Mutating a nanobody against a YCII-related domain-containing protein

Target, a YCII-related domain-containing protein from Actinomycetes: MKYALVIFETDESRHRIRTDRVAHRAAYETWIGKIAAAGKLISGDALDTESASATTVRKTTEATPATVTYGPAHPGEETLGGWFVIDVADREEAVELAKGLGTLETIEIRPVLEGA

Starting nanobody, numbered sequentially along the chain: EVQLVESGGGVVQPGGSLRLSCAASGFTIDDYVLYWYRQAAGIERELIASILPDGEAYYVDSVKGRFTISRDNSENTMYLQMNSLRAEDTGLYYCAAFDVSEFMRLRDKYWGQGTLVTVSS

Backbone model:
């Protein structure tokens, strides 16, 4: 079954990146490498998390123009930073793999809809 | 230009041994996960073994204990030692490589062209 692991940067994870970029990179490389070596890594992409990089389009009714604002759709402490798609037996395996990432990011886990 | 070139395939009797090589050019293998896949006639390509940059190896059950994956970063080459070969090991063997050195820029695997292994009595 395919799951998306959606990565959010936190204040603490950004602090760790600034103070020890090498360890942060190594944690990801180790984690991704193990998932890939097990044949479970499908895809992944990183996003630019600088505040100026996001633009949000909102639509409330068909009769009104869409609104365009600069910034993320849900501004707050956590910033959408990227995602990975994995192929695992079930959600419990996806949760265990997500716990194994040695960084302080938040990971939201969602099943990928079949038939895409 | 990136290339992976397999060699060492051939015809061998059941119980025999072969050593496959996968030579990389156009990149260094140091930060790559490396793989051996095999494809029997009429079947999808299957992962059989992999090796992490630090040398940790993974095997599917059907080859565990008989096959050994290894890497030599100084020669930019990966190997598969195949012992106690069986008829069901017959197929086209591919190497592949996956870059983990830039965790934010994941890409598809590089693939070789394959080397044929035939196990026949």
């Amino acid at each position: 079954m395919k799951y998306a692991l959606v990565i959010f940067e936190t204040d603490e994870s950004r602090h760790r990146i600034r103070t020890d970029r090498v360890a942060h990179r190594a944690a990801y490389e180790t984690w991704i490498g193990k998932i890939a070596a097990a044949g479970k890594l499908i895809s992944g992409d990183a996003l630019d998390t600088e505040s100026a990089s996001a633009t949000t389009v909102r639509k409330t009714t068909e009769a009104t123009p869409a609104t365009v604002t600069y910034g993320p759709a849900h501004p707050g402490e956590e910033t959408l930073g990227g995602w990975f798609v994995i192929d695992v037996a079930d959600r419990e395996e996806a949760v265990e793999l997500a716990k194994g990432l040695g960084t302080l990011e938040t990971i939201e886990i969602r099943p990928v809809l079949e038939g895409a | 230009e990136v290339q992976l070139v397999e060699s060492g395939g051939g015809v061998v009797q059941p119980g025999g041994s072969l050593r496959l090589s996968c030579a990389a050019s156009g990149f260094t293998i140091d930060d790559y996960v490396l793989y051996w896949y095999r494809q029997a006639a009429g079947i999808e390509r299957e992962l059989i073994a992999s090796i992490l940059p630090d040398g940790e190896a993974y095997y599917v059950d059907s080859v565990k204990g008989r096959f050994t994956i290894s890497r030599d970063n100084s020669e930019n080459t990966m190997y598969l030692q195949m012992n106690s070969l069986r008829a069901e090991d017959t197929g086209l063997y591919y190497c592949a490589a996956f870059d983990v050195s830039e965790f934010m820029r994941l890409r598809d695997k590089y693939w070789g062209q394959g080397t044929l292994v035939t196990v026949s009595s």

All structures and outcomes here were predicted, and nothing was measured.

1. Changing V to K at position 100, in the binder's CDR3, gave a large predicted loss. V100 had only grazed target helix residues E29 and G33, and the mutant could not be placed reliably. A long, charged side chain may have been hard to accommodate there. The starting design remained the current lead.

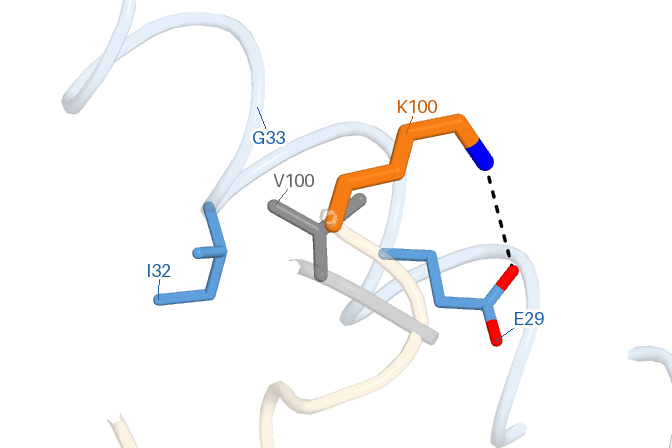
V to K at position 100 near target E29, I32 and G33, with the old side chain gray, the new one orange and target residues blue. In every panel, a dashed line is a polar contact in that particular model; the text counts only contacts that most of the models share.

2. Y to F at position 58, in CDR2, was predicted to be harmless but brought no gain and was not kept. Both rings rested on target A37, suggesting that the hydroxyl added little.

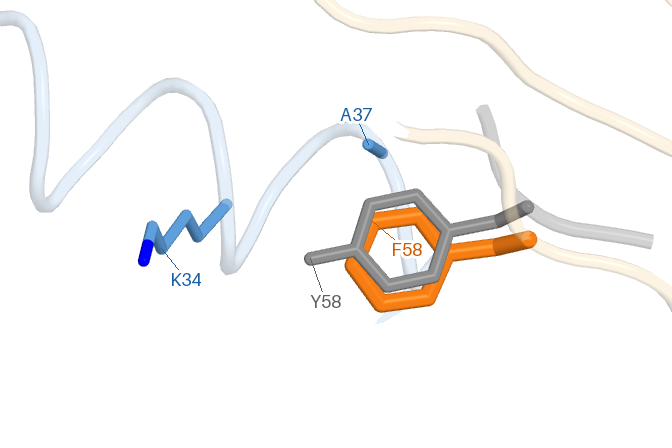
Y to F at position 58 near target K34 and A37.

3. S to R at position 101 with M to F at position 104, both in CDR3, ranked better and became the current lead. R101 lay against target E29, replacing a backbone hydrogen bond to R25. F104 covered target strand residues G44, D45, A46 and F84, where methionine had reached only A46. Binder F103 also moved from target R25 and Y28 to the largely nonpolar patch around L41, previously occupied by binder L106. This repacking plausibly helped, though neither mutation was tested alone.

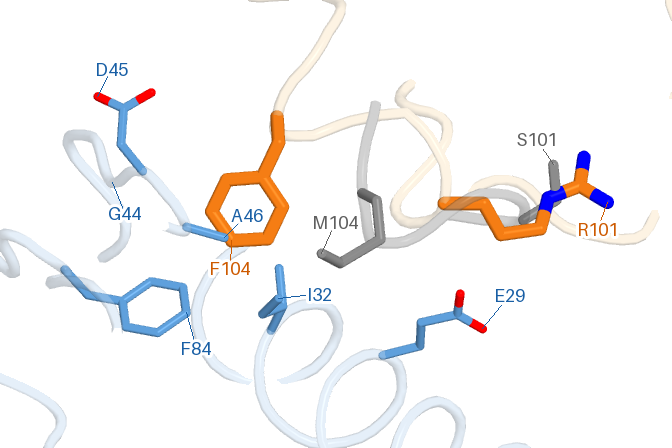
S to R at position 101 and M to F at position 104 near target E29, G44 and F84, with the old binder overlaid on the new pose.

4. F to R at position 103, in CDR3, was predicted to be very damaging. The ring had contacted target I32, L41, S43, G44 and F84, whereas arginine merely brushed A46. Binder F104 also lost target D45 and A46. A new salt bridge from binder R105 to target D45 apparently could not replace that packing.

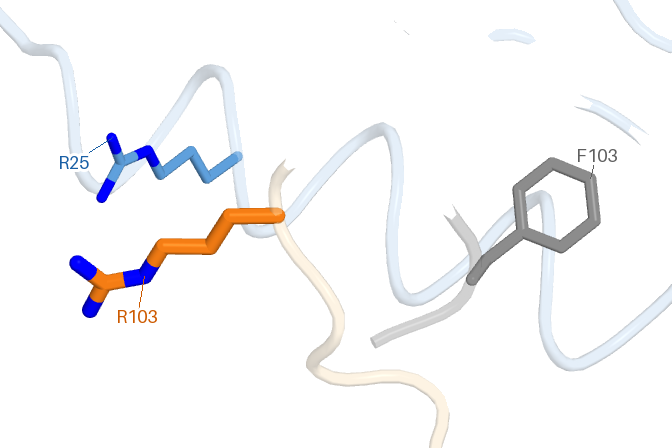
F to R at position 103 near target R25, with the old binder overlaid on the new pose.

5. R to S at position 101 with F to I at position 103 ranked far worse. S101 regained its backbone hydrogen bond to target R25, and I103 sat on target R25, Y28 and E29. Binder L106 returned to target G44 and F84, so the loop seemed to have slipped back toward its starting arrangement.

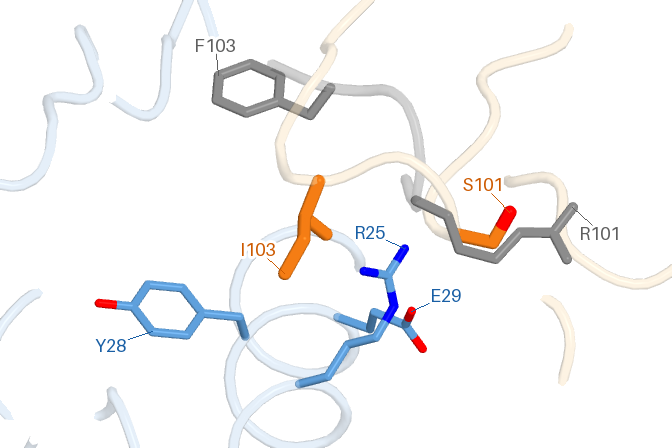
R to S at position 101 and F to I at position 103 near target R25, Y28 and E29, with the old binder overlaid on the new pose.

6. P to E at position 53, in CDR2, produced a large predicted loss. Neither residue touched the target consistently, so contacts did not explain it. Proline may have supported the loop's shape.

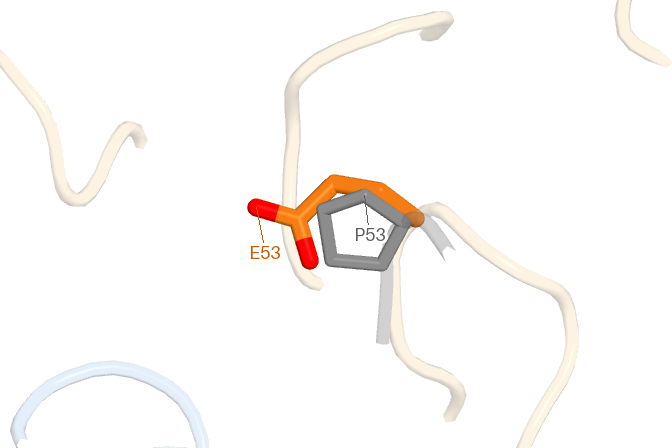
P to E at position 53, with no target residue close enough to draw.

7. L to G at position 106, in CDR3, was predicted to be advantageous and joined the current lead. Neither residue held a stable target contact, but binder F104 gained one with target I32. Removing a displaced leucine perhaps let the loop settle more closely.

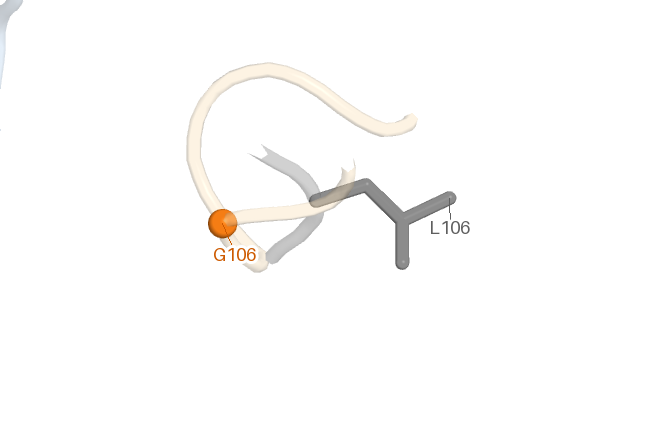
L to G at position 106, with no target residue within drawing range.

8. Y to D at position 58 ranked worse. In the current lead, the ring lay across target A37 and A38, while aspartate only skimmed A38. A short, charged group was probably a poor partner for these methyl side chains.

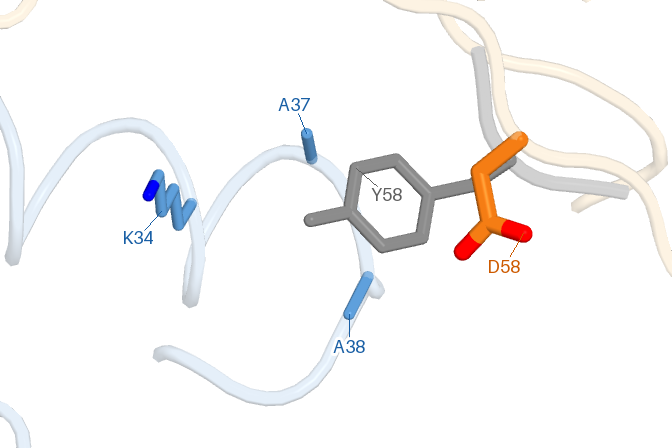
Y to D at position 58 near target K34, A37 and A38.

9. Y to M at position 35, in CDR1, with S to V at position 50, in CDR2, was predicted to be very harmful. Y35 and S50 had hydrogen-bonded to the target backbone at A36 and A37, respectively, and the mutant had no dependable pose. Losing both hydroxyls was a plausible cause, but their contributions could not be separated.

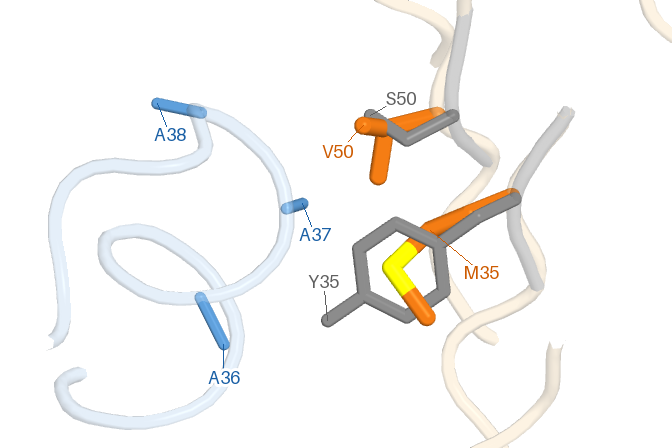
Y to M at position 35 and S to V at position 50 near target A36, A37 and A38, with the mutant overlaid on the earlier pose.

10. F to D at position 103 gave a large predicted loss. With the ring gone from the patch around target I32, L41 and F84, no convincing complex emerged. Both charges had now fared badly here, suggesting a need for hydrophobic bulk.

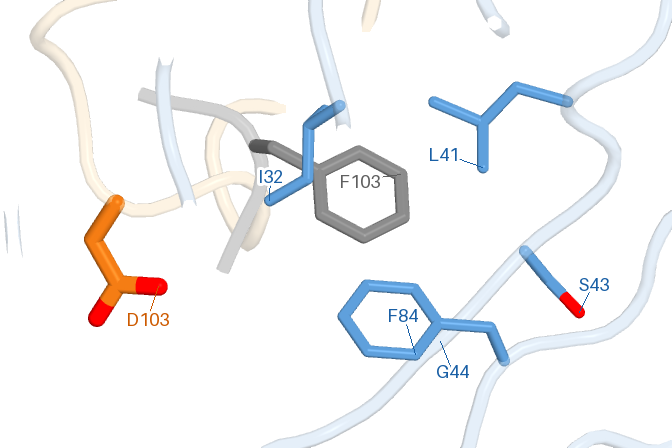
F to D at position 103 near target I32, L41 and F84, with the mutant overlaid on the earlier pose.

11. V to L at position 33, in CDR1, was predicted to be tolerated, ranking about level, and was not adopted. Leucine kept target A37 and reached A36, but binder Y35 and F98 lost their contacts with A36, including the tyrosine's hydrogen bond. Gains and losses seemingly cancelled.

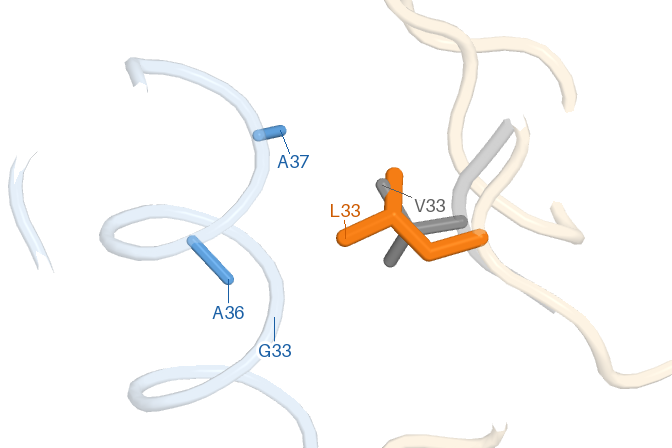
V to L at position 33 near target G33, A36 and A37.

12. V to N at position 100 with R to H at position 101 ranked far worse. N100 hydrogen-bonded to the backbone of target E29 and touched G33, but gave up valine's contact with I32. H101 leaned on target E29. Trading nonpolar packing for a polar bond may have been costly, although histidine could also have contributed.

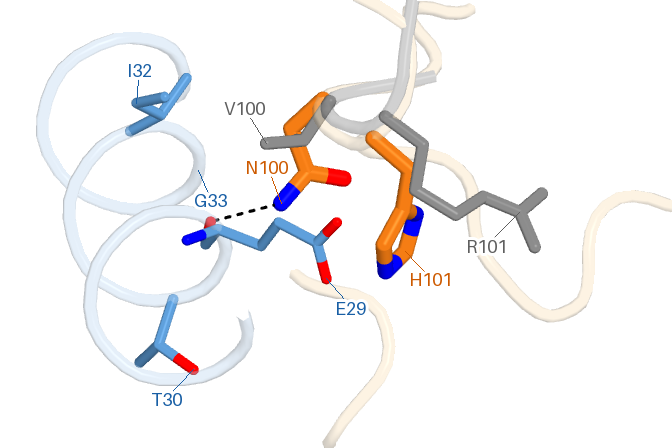
V to N at position 100 and R to H at position 101 near target E29, I32 and G33.

13. F to V at position 98, in CDR3, was predicted to be severely damaging. F98 had rested on target A36, and the mutant's placement was uncertain. The size of the loss suggested that the ring might also brace CDR3.

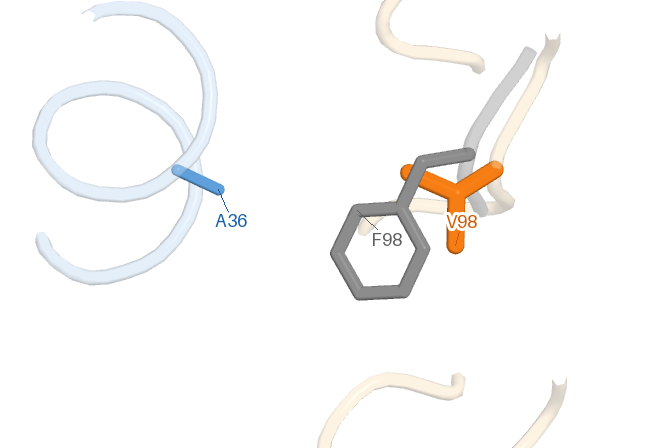
F to V at position 98 near target A36.

14. R to S at position 101 with F to I at position 103, now in a binder carrying G106, again ranked far worse. S101 made only glancing contact with target R25 and E29. This time I103 stayed on target L41 and G44, but missed I32, S43 and F84, hinting that isoleucine was too small to span the patch.

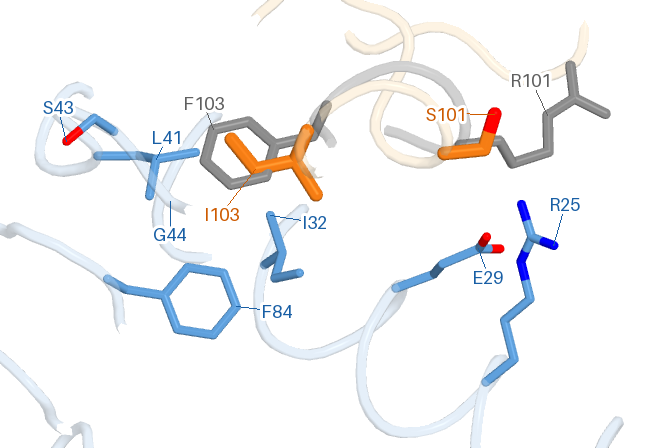
R to S at position 101 and F to I at position 103 near target E29, L41 and G44.

15. F to I at position 104 brought a predicted loss. Isoleucine retained target D45 but lost I32, G44, A46 and F84. A broad, flat ring probably suited the surface around the glycine better than a branched chain did.

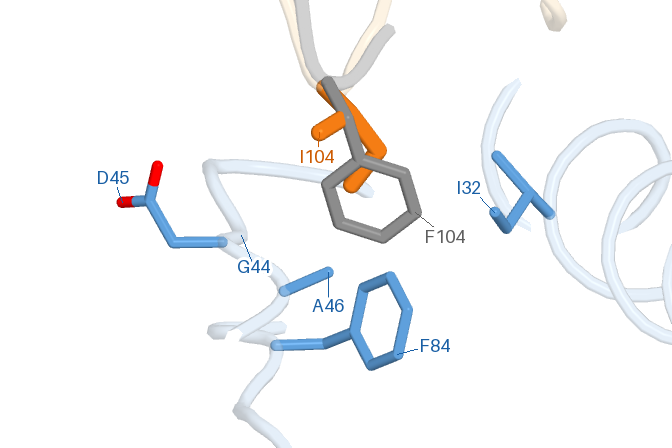
F to I at position 104 near target I32, G44, D45, A46 and F84.

16. F to L at position 104 with G to L at position 106 was predicted to be very harmful. L104 made a backbone-to-backbone hydrogen bond with target A46 but lost the ring's wider reach. L106 reclaimed target L41, S43, G44 and F84, while binder F103 shifted to target R25 and Y28. As in mutant 5, the loop resembled its starting arrangement, suggesting that L106 and F103 competed for one patch.

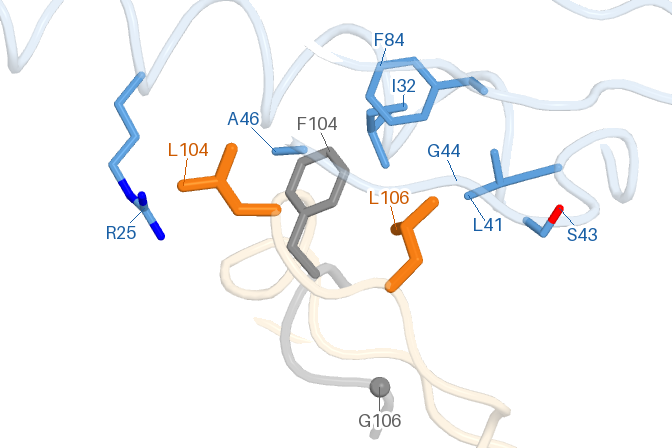
F to L at position 104 and G to L at position 106 near target L41, A46 and F84.

17. Y to E at position 58 with V to N at position 100 gave a large predicted loss. Glutamate scarcely reached target A37 and A38, which tyrosine had covered. N100 again bonded to the backbone of target E29, this time keeping I32. Both mutations put polar groups by nonpolar surfaces, and either could have been responsible.

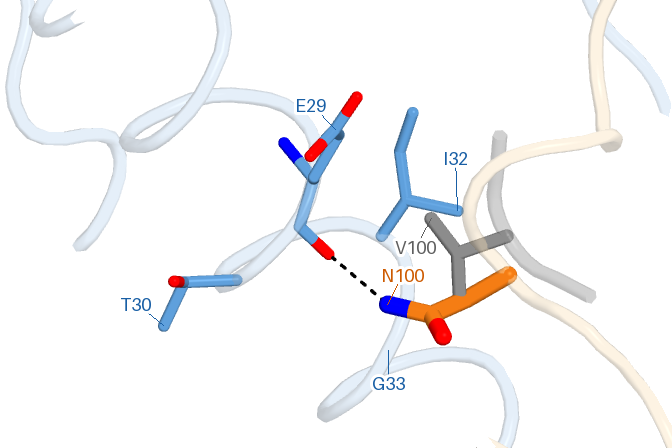
V to N at position 100 near target E29, I32 and G33.

18. R to Q at position 105, in CDR3, ranked about the same and was not kept. Glutamine removed a positive charge near target R25 but formed no lasting contact, so any repulsion had probably been minor.

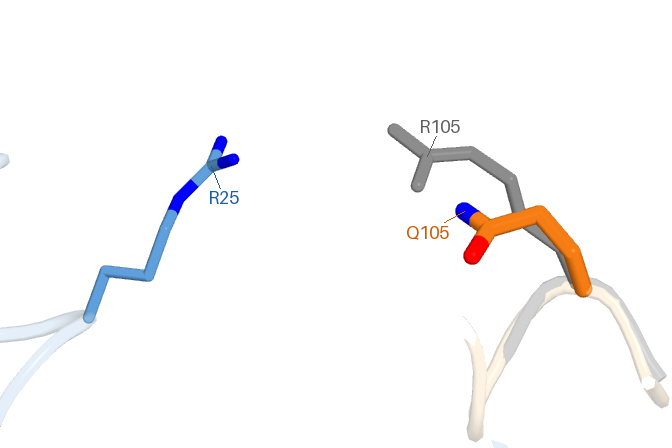
R to Q at position 105 near target R25.

19. V to P at position 100 with R to Y at position 107, both in CDR3, was predicted to be helpful and became the current lead. P100 kept target E29 and I32 and added G33. Where R107 had lacked a regular partner, Y107 lay against target L41 and I42 and hydrogen-bonded to the L41 backbone. Binder F98 also gained target I32. A stiffer loop and a wider interface were both plausible reasons, as neither mutation was isolated.

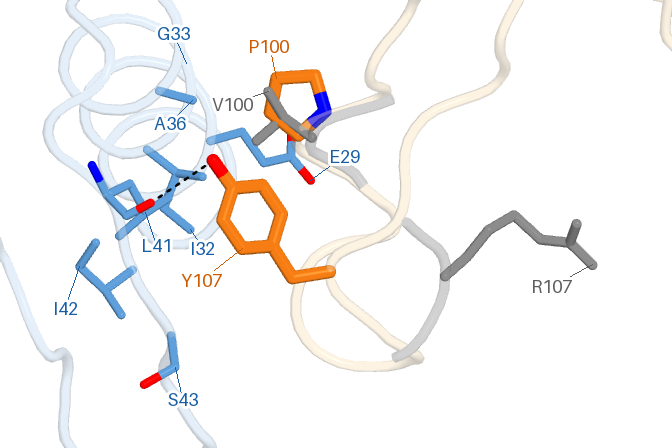
V to P at position 100 and R to Y at position 107 near target E29, I32, L41 and I42.

Mutant 19 was the best design overall and ranked far better than the start, with a confidently predicted interface. It carried the new residues P100, R101, F104, G106 and Y107.

Final sequence: EVQLVESGGGVVQPGGSLRLSCAASGFTIDDYVLYWYRQAAGIERELIASILPDGEAYYVDSVKGRFTISRDNSENTMYLQMNSLRAEDTGLYYCAAFDPREFFRGYDKYWGQGTLVTVSS

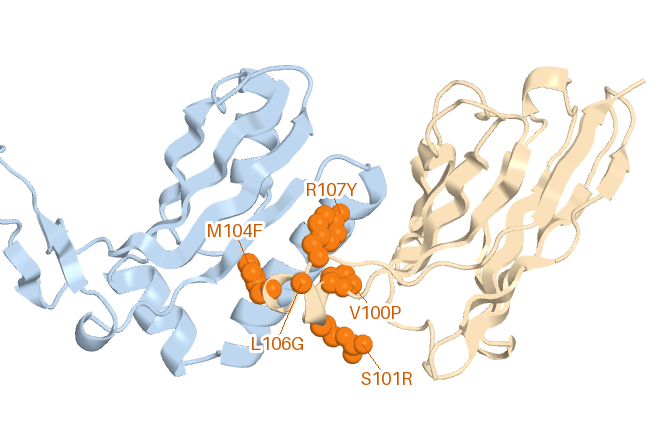
The final complex, with the target pale blue, the binder pale orange and side chains that differ from the start as orange spheres.

Against this target, the predictions favored broad nonpolar packing supported by hydrogen bonds to its backbone. Aromatic rings at binder positions 103 and 104 covered target I32, L41 and the strand surface around G44 and F84, with glycine preferred to leucine at binder position 106. Along the target helix, the favored binder had a ring at 98, Y or F at 58 and a compact nonpolar residue at 100. Binder V33, L52 and R101 added packing, while Y35, S50 and Y107 bonded to the target backbone, although these three and R101 were changed only in double mutants.

The predictions disfavored charge at binder position 103, lysine at 100, acidic residues at 53 or 58, smaller side chains at 98 or 104, and removing the hydroxyls at 35 and 50 together. A new hydrogen bond or salt bridge did not rescue mutants that gave up aromatic packing.